Engineer: The antibody Fv covers a largely helical surface of Arabidopsis SWAP1, where charged side chains surround an aromatic and aliphatic patch beside a short loop.

The target sequence is: LPADVAMELNGVLGNLNGTKESIKSAKIWFMQRSPFAPALAEALRDRVFAMDDSDRQMHIVYLANDILFDSLQRRTNLHEFDNEALAFRPILGSMLGRIYHFPQNKEENQSRLEKILQFWASKEVFDQDTISSLEKEMKSGP

The starting Fv is: VH: QVQLQESGPGLVKPSQTLSLTCTVSGYSFTDYYIHWVRQAPGQGLEWMGSINPSGGSTSYNQKFKDRLTISKDTSKNQVVLTMTNMDPVDTATYYCARDLYFGEYYFDYWGHGTLVTVSS VL: DIVMTQTPLSLPVTPGEPASISCRASQSVSSYLAWYQQKPGQAPRLLIYDASNRATGIPPRFSGSGYGTDFTLTINNIESEDAAYYFCQQYDNFPYTFGEGTKVEIK

Modelled complex:
């Protein structure tokens, strides 16, 4: 990941504050850097592991969700995952698992993460086998 | 049943402060942003602002920023709009509406609206 | 602010026939567009989200299309209960903005 992109990402994540505005701005920034999507997705997962605030961790999950929903609407092959879905799939299980087992707001966040997986299944962001695998990874923990 | 209901005064005098309450039921309060949208008689709809009820973060249309405050009371499932220095041009029906906290930016449920008339 | 322009502002219709309402944005909003129905004295009702997806419980006679700046709500086989106000909303950029609305009336 180029040093300038990594510095920009730090700024973007520093501005996430739980508003729809901040999440949408971050998603726009991310989508403009689609060729870096795998490295950026890994950086988001790593940031979730480094955080000690479950609200901020959830903001990154909301960002990932916003990216995946946007990229789904642009998907050119209905039978294959789009670029961003492929980039996020390897890191989502551990990212969600970190939050699922985090002690602050644990019950609320567990409910929210389960709802997000159901949302992804219902919108076909991932197929059912992938959703089932993500759920197992999430509940198994980091 | 998902329900949103606005309540507050129907008449406010110029320069006074308006306080409106949106009470919600039938879903988990912290799962949805609450937005305020108003509609002057014979005019289009105007988005005013929103609150994330999970953390209290707010967004405001810049037009109202200096006189609009949106707050919440989680224990009562309520969101409160407070707008200072009301003027007759603020006469409108005020709606609250909800928007899912992830991935959705449109309003799936609205309240019935409450008419606020600002006159001397 | 993104200006949303609806045409026509008034649309008399005959039951059983199709009707179309246009919404044009002053700049691209991609697919971030919703359509609402509002009957007098009632809350607005979401019909279409993301330009073309029907909301839960919305009859298939309602459909949306478009991308970028030009969007259309189509009501096939108009029913008398479809007489209402219809408006679009963009959610690509803040502040969110709405069309002026189209009054659909049974003639």
């Amino acid at each position: 990941l180029p040093a300038d992109v990594a510095m920009e990402l730090n700024g973007v994540l520093g501005n996430l504050n739980g508003t729809k505005e901040s999440i949408k701005s971050a998603k726009i920034w991310f989508m403009q850097r689609s060729p870096f999507a795998p490295a950026l997705a890994e950086a988001l997962r790593d940031r979730v592991f480094a955080m000690d605030d479950s609200d901020r961790q959830m903001h990154i999950v909301y960002l990932a969700n916003d990216i995946l929903f946007d990229s789904l609407q642009r998907r050119t092959n209905l039978h294959e995952f789009d670029n961003e879905a492929l980039a996020f799939r390897p890191i989502l299980g551990s990212m969600l698992g970190r939050i699922y087992h985090f002690p602050q707001n644990k019950e609320e966040n567990q409910s929210r993460l389960e709802k997000i997986l159901q949302f992804w299944a219902s919108k076909e962001v991932f197929d059912q086998d992938t959703i089932s695998s993500l759920e197992k990874e999430m509940k198994s923990g980091p | 049943q998902v329900q949103l209901q606005e309540s507050g005064p129907g008449l406010v005098k110029p320069s006074q402060t308006l306080s409106l309450t949106c009470t919600v039921s039938g879903y988990s309060f912290t799962d949805y942003y609450i937005h305020w949208v108003r509609q002057a008689p014979g005019q289009g709809l105007e988005w005013m602002g929103s609150i994330n009820p999970s953390g209290g973060s707010t967004s405001y249309n810049q037009k109202f920023k200096d006189r609009l405050t949106i707050s919440k009371d989680t224990s009562k499932n309520q969101v409160v709009l407070t707008m200072t220095n009301m003027d007759p041009v603020d006469t409108a029906t005020y709606y609250c509406a909800r928007d899912l906290y992830f991935g959705e930016y449109y309003f799936d449920y609205w309240g019935h609206g409450t008419l606020v008339t600002v006159s001397s | 602010d993104i200006v949303m322009t609806q045409t026509p502002l008034s649309l008399p219709v005959t039951p059983g026939e199709p009707a179309s309402i246009s919404c044009r944005a002053s700049q691209s909003v991609s697919s971030y567009l919703a359509w609402y129905q509002q009957k007098p004295g009632q809350a607005p009702r979401l019909l279409i989200y993301d330009a073309s997806n029907r909301a839960t419980g919305i009859p298939p006679r309602f459909s949306g299309s478009g991308y970028g700046t030009d969007f259309t709500l189509t009501i096939n086989n108009i029913e008398s209960e479809d007489a209402a106000y219809y408006f679009c909303q963009q959610y690509d950029n803040f502040p969110y903005t709405f069309g002026e609305g189209t009054k659909v009336e049974i003639k």

Analyst: All structures and outcomes here are computed predictions, with no assay behind them. Numbering runs sequentially along each chain, following no antibody scheme.

Engineer: What happens with light-chain tyrosine 91 to arginine and phenylalanine 94 to tryptophan, both in CDR-L3?

Analyst: The mutant underperforms the start in silico. Tyr91's backbone hydrogen-bonds to target Lys24, whereas Arg91 finds no lasting partner, perhaps because a cation suits this lysine-rich patch poorly. Trp94 keeps phenylalanine's contact with target Glu21 but loses Lys20. Heavy-chain Glu104 also loses its backbone bond to that lysine.

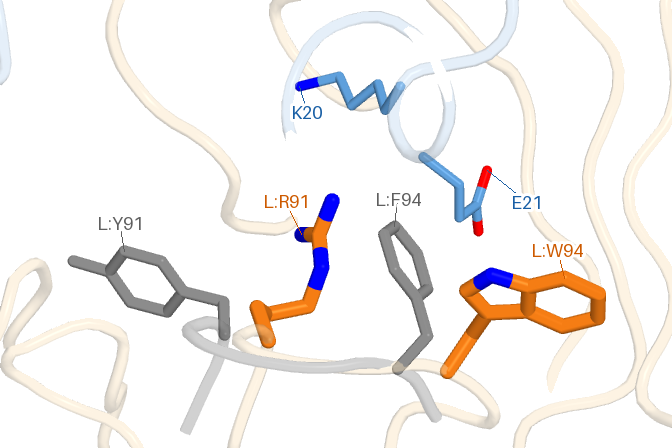
Light-chain tyrosine 91 to arginine and phenylalanine 94 to tryptophan, old side chains gray and new orange, with target Lys20 and Glu21 in blue. The close-ups each come from a single predicted structure, whose polar contacts are dashed; only those that persist from model to model count as bonds in the text.

Engineer: And heavy-chain glycine 103 to isoleucine, with light-chain aspartate 50 to leucine and phenylalanine 94 to lysine?

Analyst: That scores far below the start, and the complex cannot be modelled reliably. Gly103 in CDR-H3 originally grazes target Asn65 and Asp66, Asp50 hydrogen-bonds to target Gln73, and Phe94 lies against target Lys20. Crowding, a lost bond and charge repulsion are all possible causes.

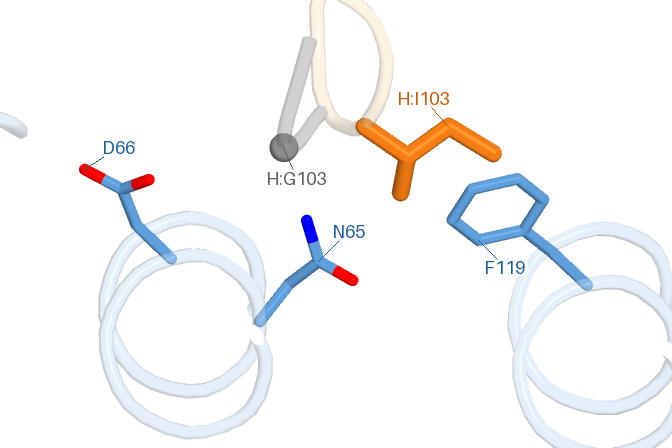
Heavy-chain glycine 103 to isoleucine, with target Asn65, Asp66 and Phe119.

Engineer: What about heavy-chain glycine 103 to serine with light-chain phenylalanine 94 to tryptophan?

Analyst: Predicted affinity decreases slightly. Ser103 gains packing against target Phe119, but Trp94 loses target Lys20. Heavy-chain Tyr105 stops packing against target Asp66, and light-chain Ser31 loses its bond to target Gln73. These losses may outweigh the gains.

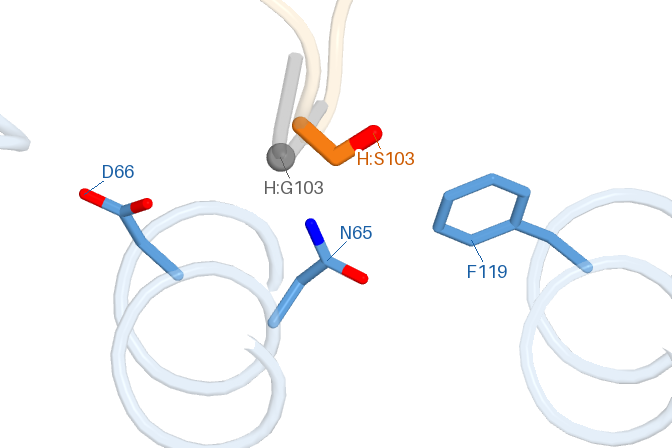
Heavy-chain glycine 103 to serine, with target Asn65, Asp66 and Phe119.

Engineer: And heavy-chain serine 54 to aspartate and glycine 55 to serine, in CDR-H2, plus light-chain phenylalanine 94 to tryptophan?

Analyst: This is predicted to be severely damaging, leaving the binding geometry uncertain. Ser54 originally hydrogen-bonds to target Arg112, while Gly55 has no stable contact. An acid might repel target Asp55 and Glu108, or losing glycine might strain the loop, but neither is established.

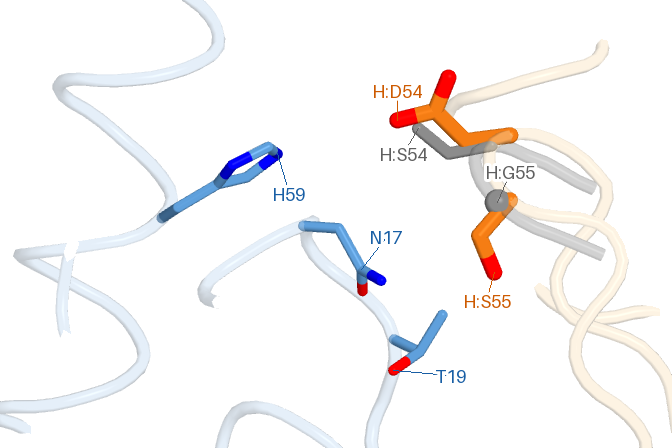
Heavy-chain serine 54 to aspartate and glycine 55 to serine, the old binder overlaid on the new pose, with target Asn17, Thr19 and His59.

Engineer: How about heavy-chain asparagine 52 to aspartate and serine 57 to tyrosine, with light-chain phenylalanine 94 to tryptophan?

Analyst: It outperforms the start in silico and becomes the best design so far, carrying all three mutations forward. Asn52 and Ser57 hydrogen-bond to the target backbone at Gly18 and Asn17. Those bonds go, but Tyr57 spreads across target Asn17, Gly18 and His59, and Trp94 adds a hydrogen bond to target Glu21. Broader packing may help, though no single mutation can take the credit.

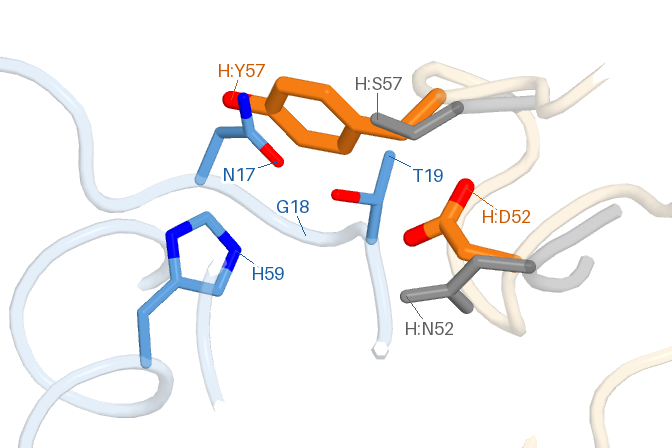
Heavy-chain asparagine 52 to aspartate and serine 57 to tyrosine, with target Asn17, Gly18 and His59.

Engineer: From there, what does light-chain aspartate 92 to glutamate do?

Analyst: Predicted affinity decreases. Either acid makes a salt bridge and a backbone hydrogen bond to target Lys24, so local contacts do not explain it. Heavy-chain Asp31 loses its salt bridge to target Arg112, suggesting the longer side chain shifts the fit.

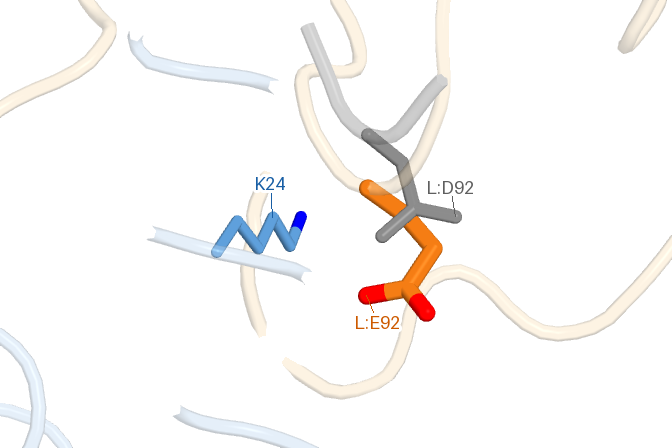
Light-chain aspartate 92 to glutamate, with target Lys24.

Engineer: And heavy-chain tyrosine 57 to serine, with light-chain serine 30 to aspartate and aspartate 92 to glutamate?

Analyst: It scores below the best design so far. Ser57 only brushes the target loop that tyrosine covers, and position 30 stays uninvolved. Glu92 retains target Lys24 but is predicted to be deleterious alone, so the lost ring need not be responsible.

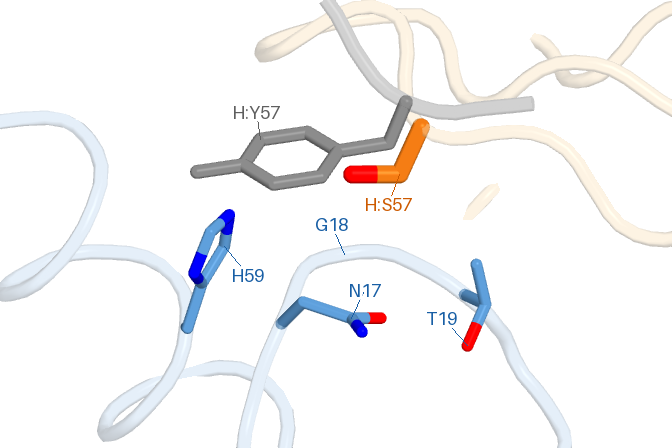
Heavy-chain tyrosine 57 to serine, with target Asn17, Gly18 and His59.

Engineer: What about heavy-chain tyrosine 57 to aspartate alone?

Analyst: It is predicted to be neutral. Asp57 gives up target His59, still rests against Asn17 and Gly18, and hydrogen-bonds to that glycine's backbone, which may compensate. Tyr57 stays.

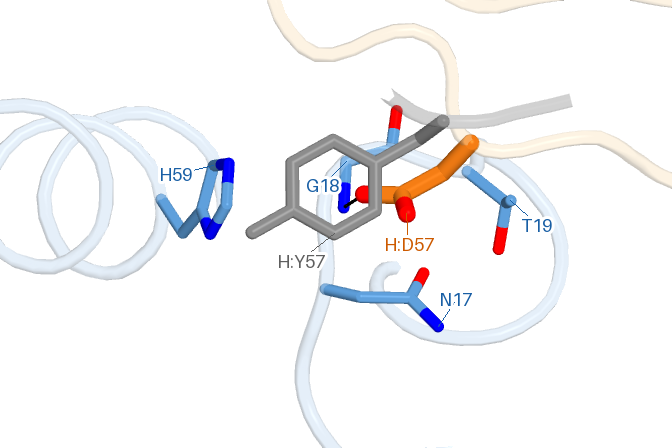
Heavy-chain tyrosine 57 to aspartate, with target Asn17, Gly18 and His59.

Engineer: And heavy-chain tyrosine 101 to phenylalanine, with light-chain tryptophan 94 to phenylalanine?

Analyst: Predicted affinity increases, and both are kept. In CDR-H3, Phe101 loses tyrosine's hydrogen bond to the target Arg112 backbone, but keeps packing against target Tyr62, Arg112 and Ile116 and adds Lys115. A less polar ring may suit these rings and carbon chains. Phe94 gives up the bond to target Glu21 while retaining its packing, and heavy-chain Tyr105 again packs against target Asp66. Either mutation could drive the gain.

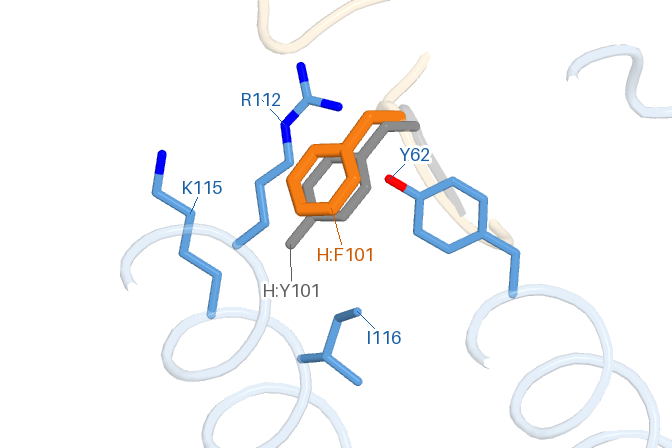
Heavy-chain tyrosine 101 to phenylalanine, with target Tyr62, Arg112, Lys115 and Ile116.

Engineer: How do heavy-chain aspartate 52 to asparagine and serine 54 to arginine fare?

Analyst: The mutant scores far below the best design so far. Asn52 restores the bond to target Gly18. Unlike the now idle serine, Arg54 salt-bridges target Asp55 and hydrogen-bonds to Asn109, though close to the target's positive Arg112. Meanwhile, heavy-chain Phe101 loses target Lys115 and Ile116, and heavy-chain Asp31 approaches the like-charged target Glu108. The disturbed core may cost more than the new bonds return.

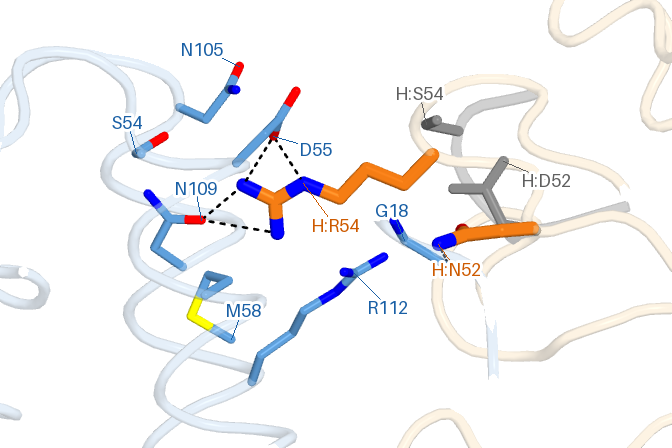
Heavy-chain aspartate 52 to asparagine and serine 54 to arginine, with target Gly18, Asp55, Asn109 and Arg112.

Engineer: And heavy-chain serine 54 to arginine with glutamate 104 to glutamine?

Analyst: This pair is predicted to be beneficial and is carried forward. Where serine has no partner, Arg54 bridges target Asp55 and Glu108 and bonds to Asn109, still near target Arg112. Gln104 keeps the backbone bond to target Lys20 but loses Phe119. Heavy-chain Phe101 stays seated this time. Arginine's value seems to depend on context, and glutamine's share is unresolved.

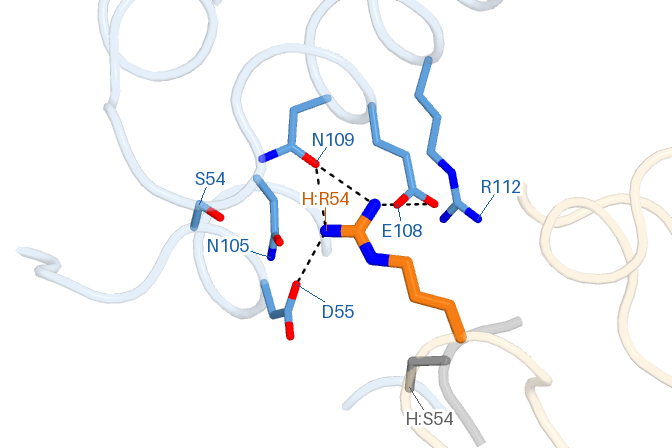
Heavy-chain serine 54 to arginine, with target Asp55, Glu108, Asn109 and Arg112.

Engineer: What about heavy-chain serine 28 to aspartate, aspartate 52 to asparagine and tyrosine 57 to aspartate?

Analyst: Predicted affinity is about unchanged, and none is kept. Position 28 in CDR-H1 engages nothing either way. Asn52 and Asp57 both hydrogen-bond to the target Gly18 backbone, perhaps offsetting the loss of tyrosine's wider packing.

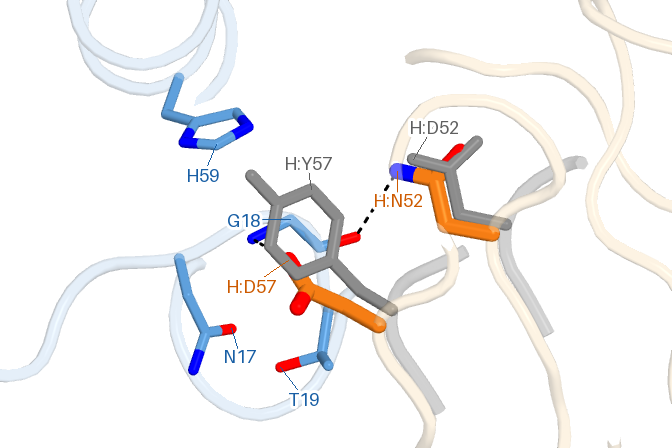
Heavy-chain aspartate 52 to asparagine and tyrosine 57 to aspartate, with target Asn17, Gly18 and His59.

Engineer: And heavy-chain serine 28 to aspartate with tyrosine 57 to glutamine?

Analyst: They are predicted to be tolerated, without a gain, so neither is adopted. Asp28 again has no partner, while Gln57 loses target His59 but still covers Asn17 and Gly18.

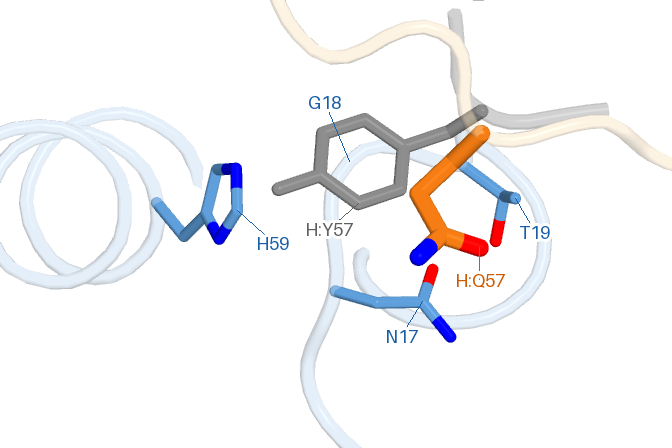
Heavy-chain tyrosine 57 to glutamine, with target Asn17, Gly18 and His59.

Engineer: What does heavy-chain tyrosine 57 to glutamine do by itself?

Analyst: It scores level with the best design so far, which stands. Here Gln57 merely skims target Asn17 and Thr19, while light-chain Tyr32 gains packing against target Phe69 and Asp70. The ring at heavy-chain 57 appears dispensable.

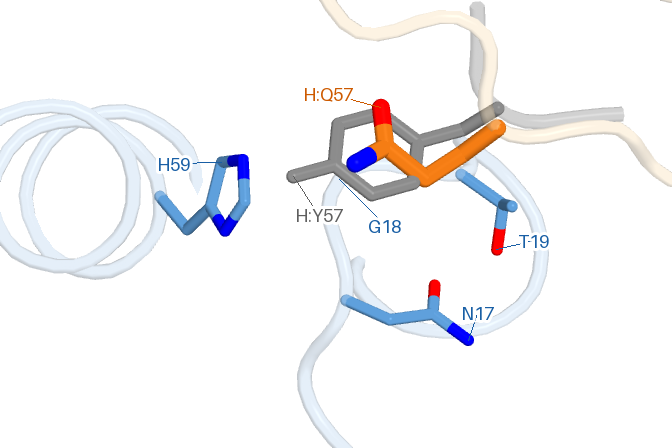
Heavy-chain tyrosine 57 to glutamine, with target Asn17, Gly18, Thr19 and His59.

Engineer: Which design comes out best overall?

Analyst: The one with heavy-chain Asp52, Arg54, Tyr57, Phe101 and Gln104 and the original light chain. It scores far above the start, with a confidently predicted interface.

Its sequence is: VH: QVQLQESGPGLVKPSQTLSLTCTVSGYSFTDYYIHWVRQAPGQGLEWMGSIDPRGGYTSYNQKFKDRLTISKDTSKNQVVLTMTNMDPVDTATYYCARDLFFGQYYFDYWGHGTLVTVSS VL: DIVMTQTPLSLPVTPGEPASISCRASQSVSSYLAWYQQKPGQAPRLLIYDASNRATGIPPRFSGSGYGTDFTLTINNIESEDAAYYFCQQYDNFPYTFGEGTKVEIK

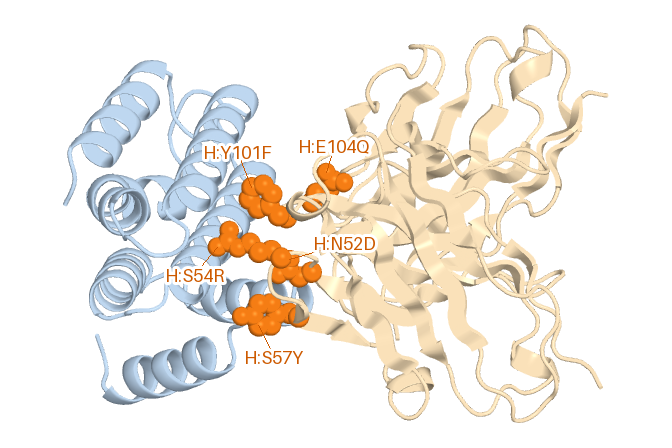
The final complex, target pale blue and binder pale orange, with side chains differing from the start as orange spheres.

Engineer: So what does this target want from a binder?

Analyst: The predictions favor an aromatic core, with heavy-chain Phe101 and Phe102 covering target Tyr62, Ile116 and Phe119, and heavy-chain Tyr33 and Tyr105 against target Lys20. Acids meet the surrounding positive charges: heavy-chain Asp99 at target Lys20, heavy-chain Asp31 at target Arg112 and Lys115, and light-chain Asp92 at target Lys24. Heavy-chain Arg54 reaches target Asp55 and Glu108 and is favored alongside heavy-chain Gln104. Heavy-chain 57 accepts tyrosine, aspartate or glutamine, and light-chain 94 is aromatic in every favored design.

They disfavor lengthening light-chain Asp92 to glutamate, and pairing heavy-chain Arg54 with Asn52 while Glu104 remains. Replacing heavy-chain Gly55, Gly103 or light-chain Asp50, putting an acid at heavy-chain 54, and adding positive charge at light-chain 91 or 94 also look risky, though that evidence comes only from combined mutations.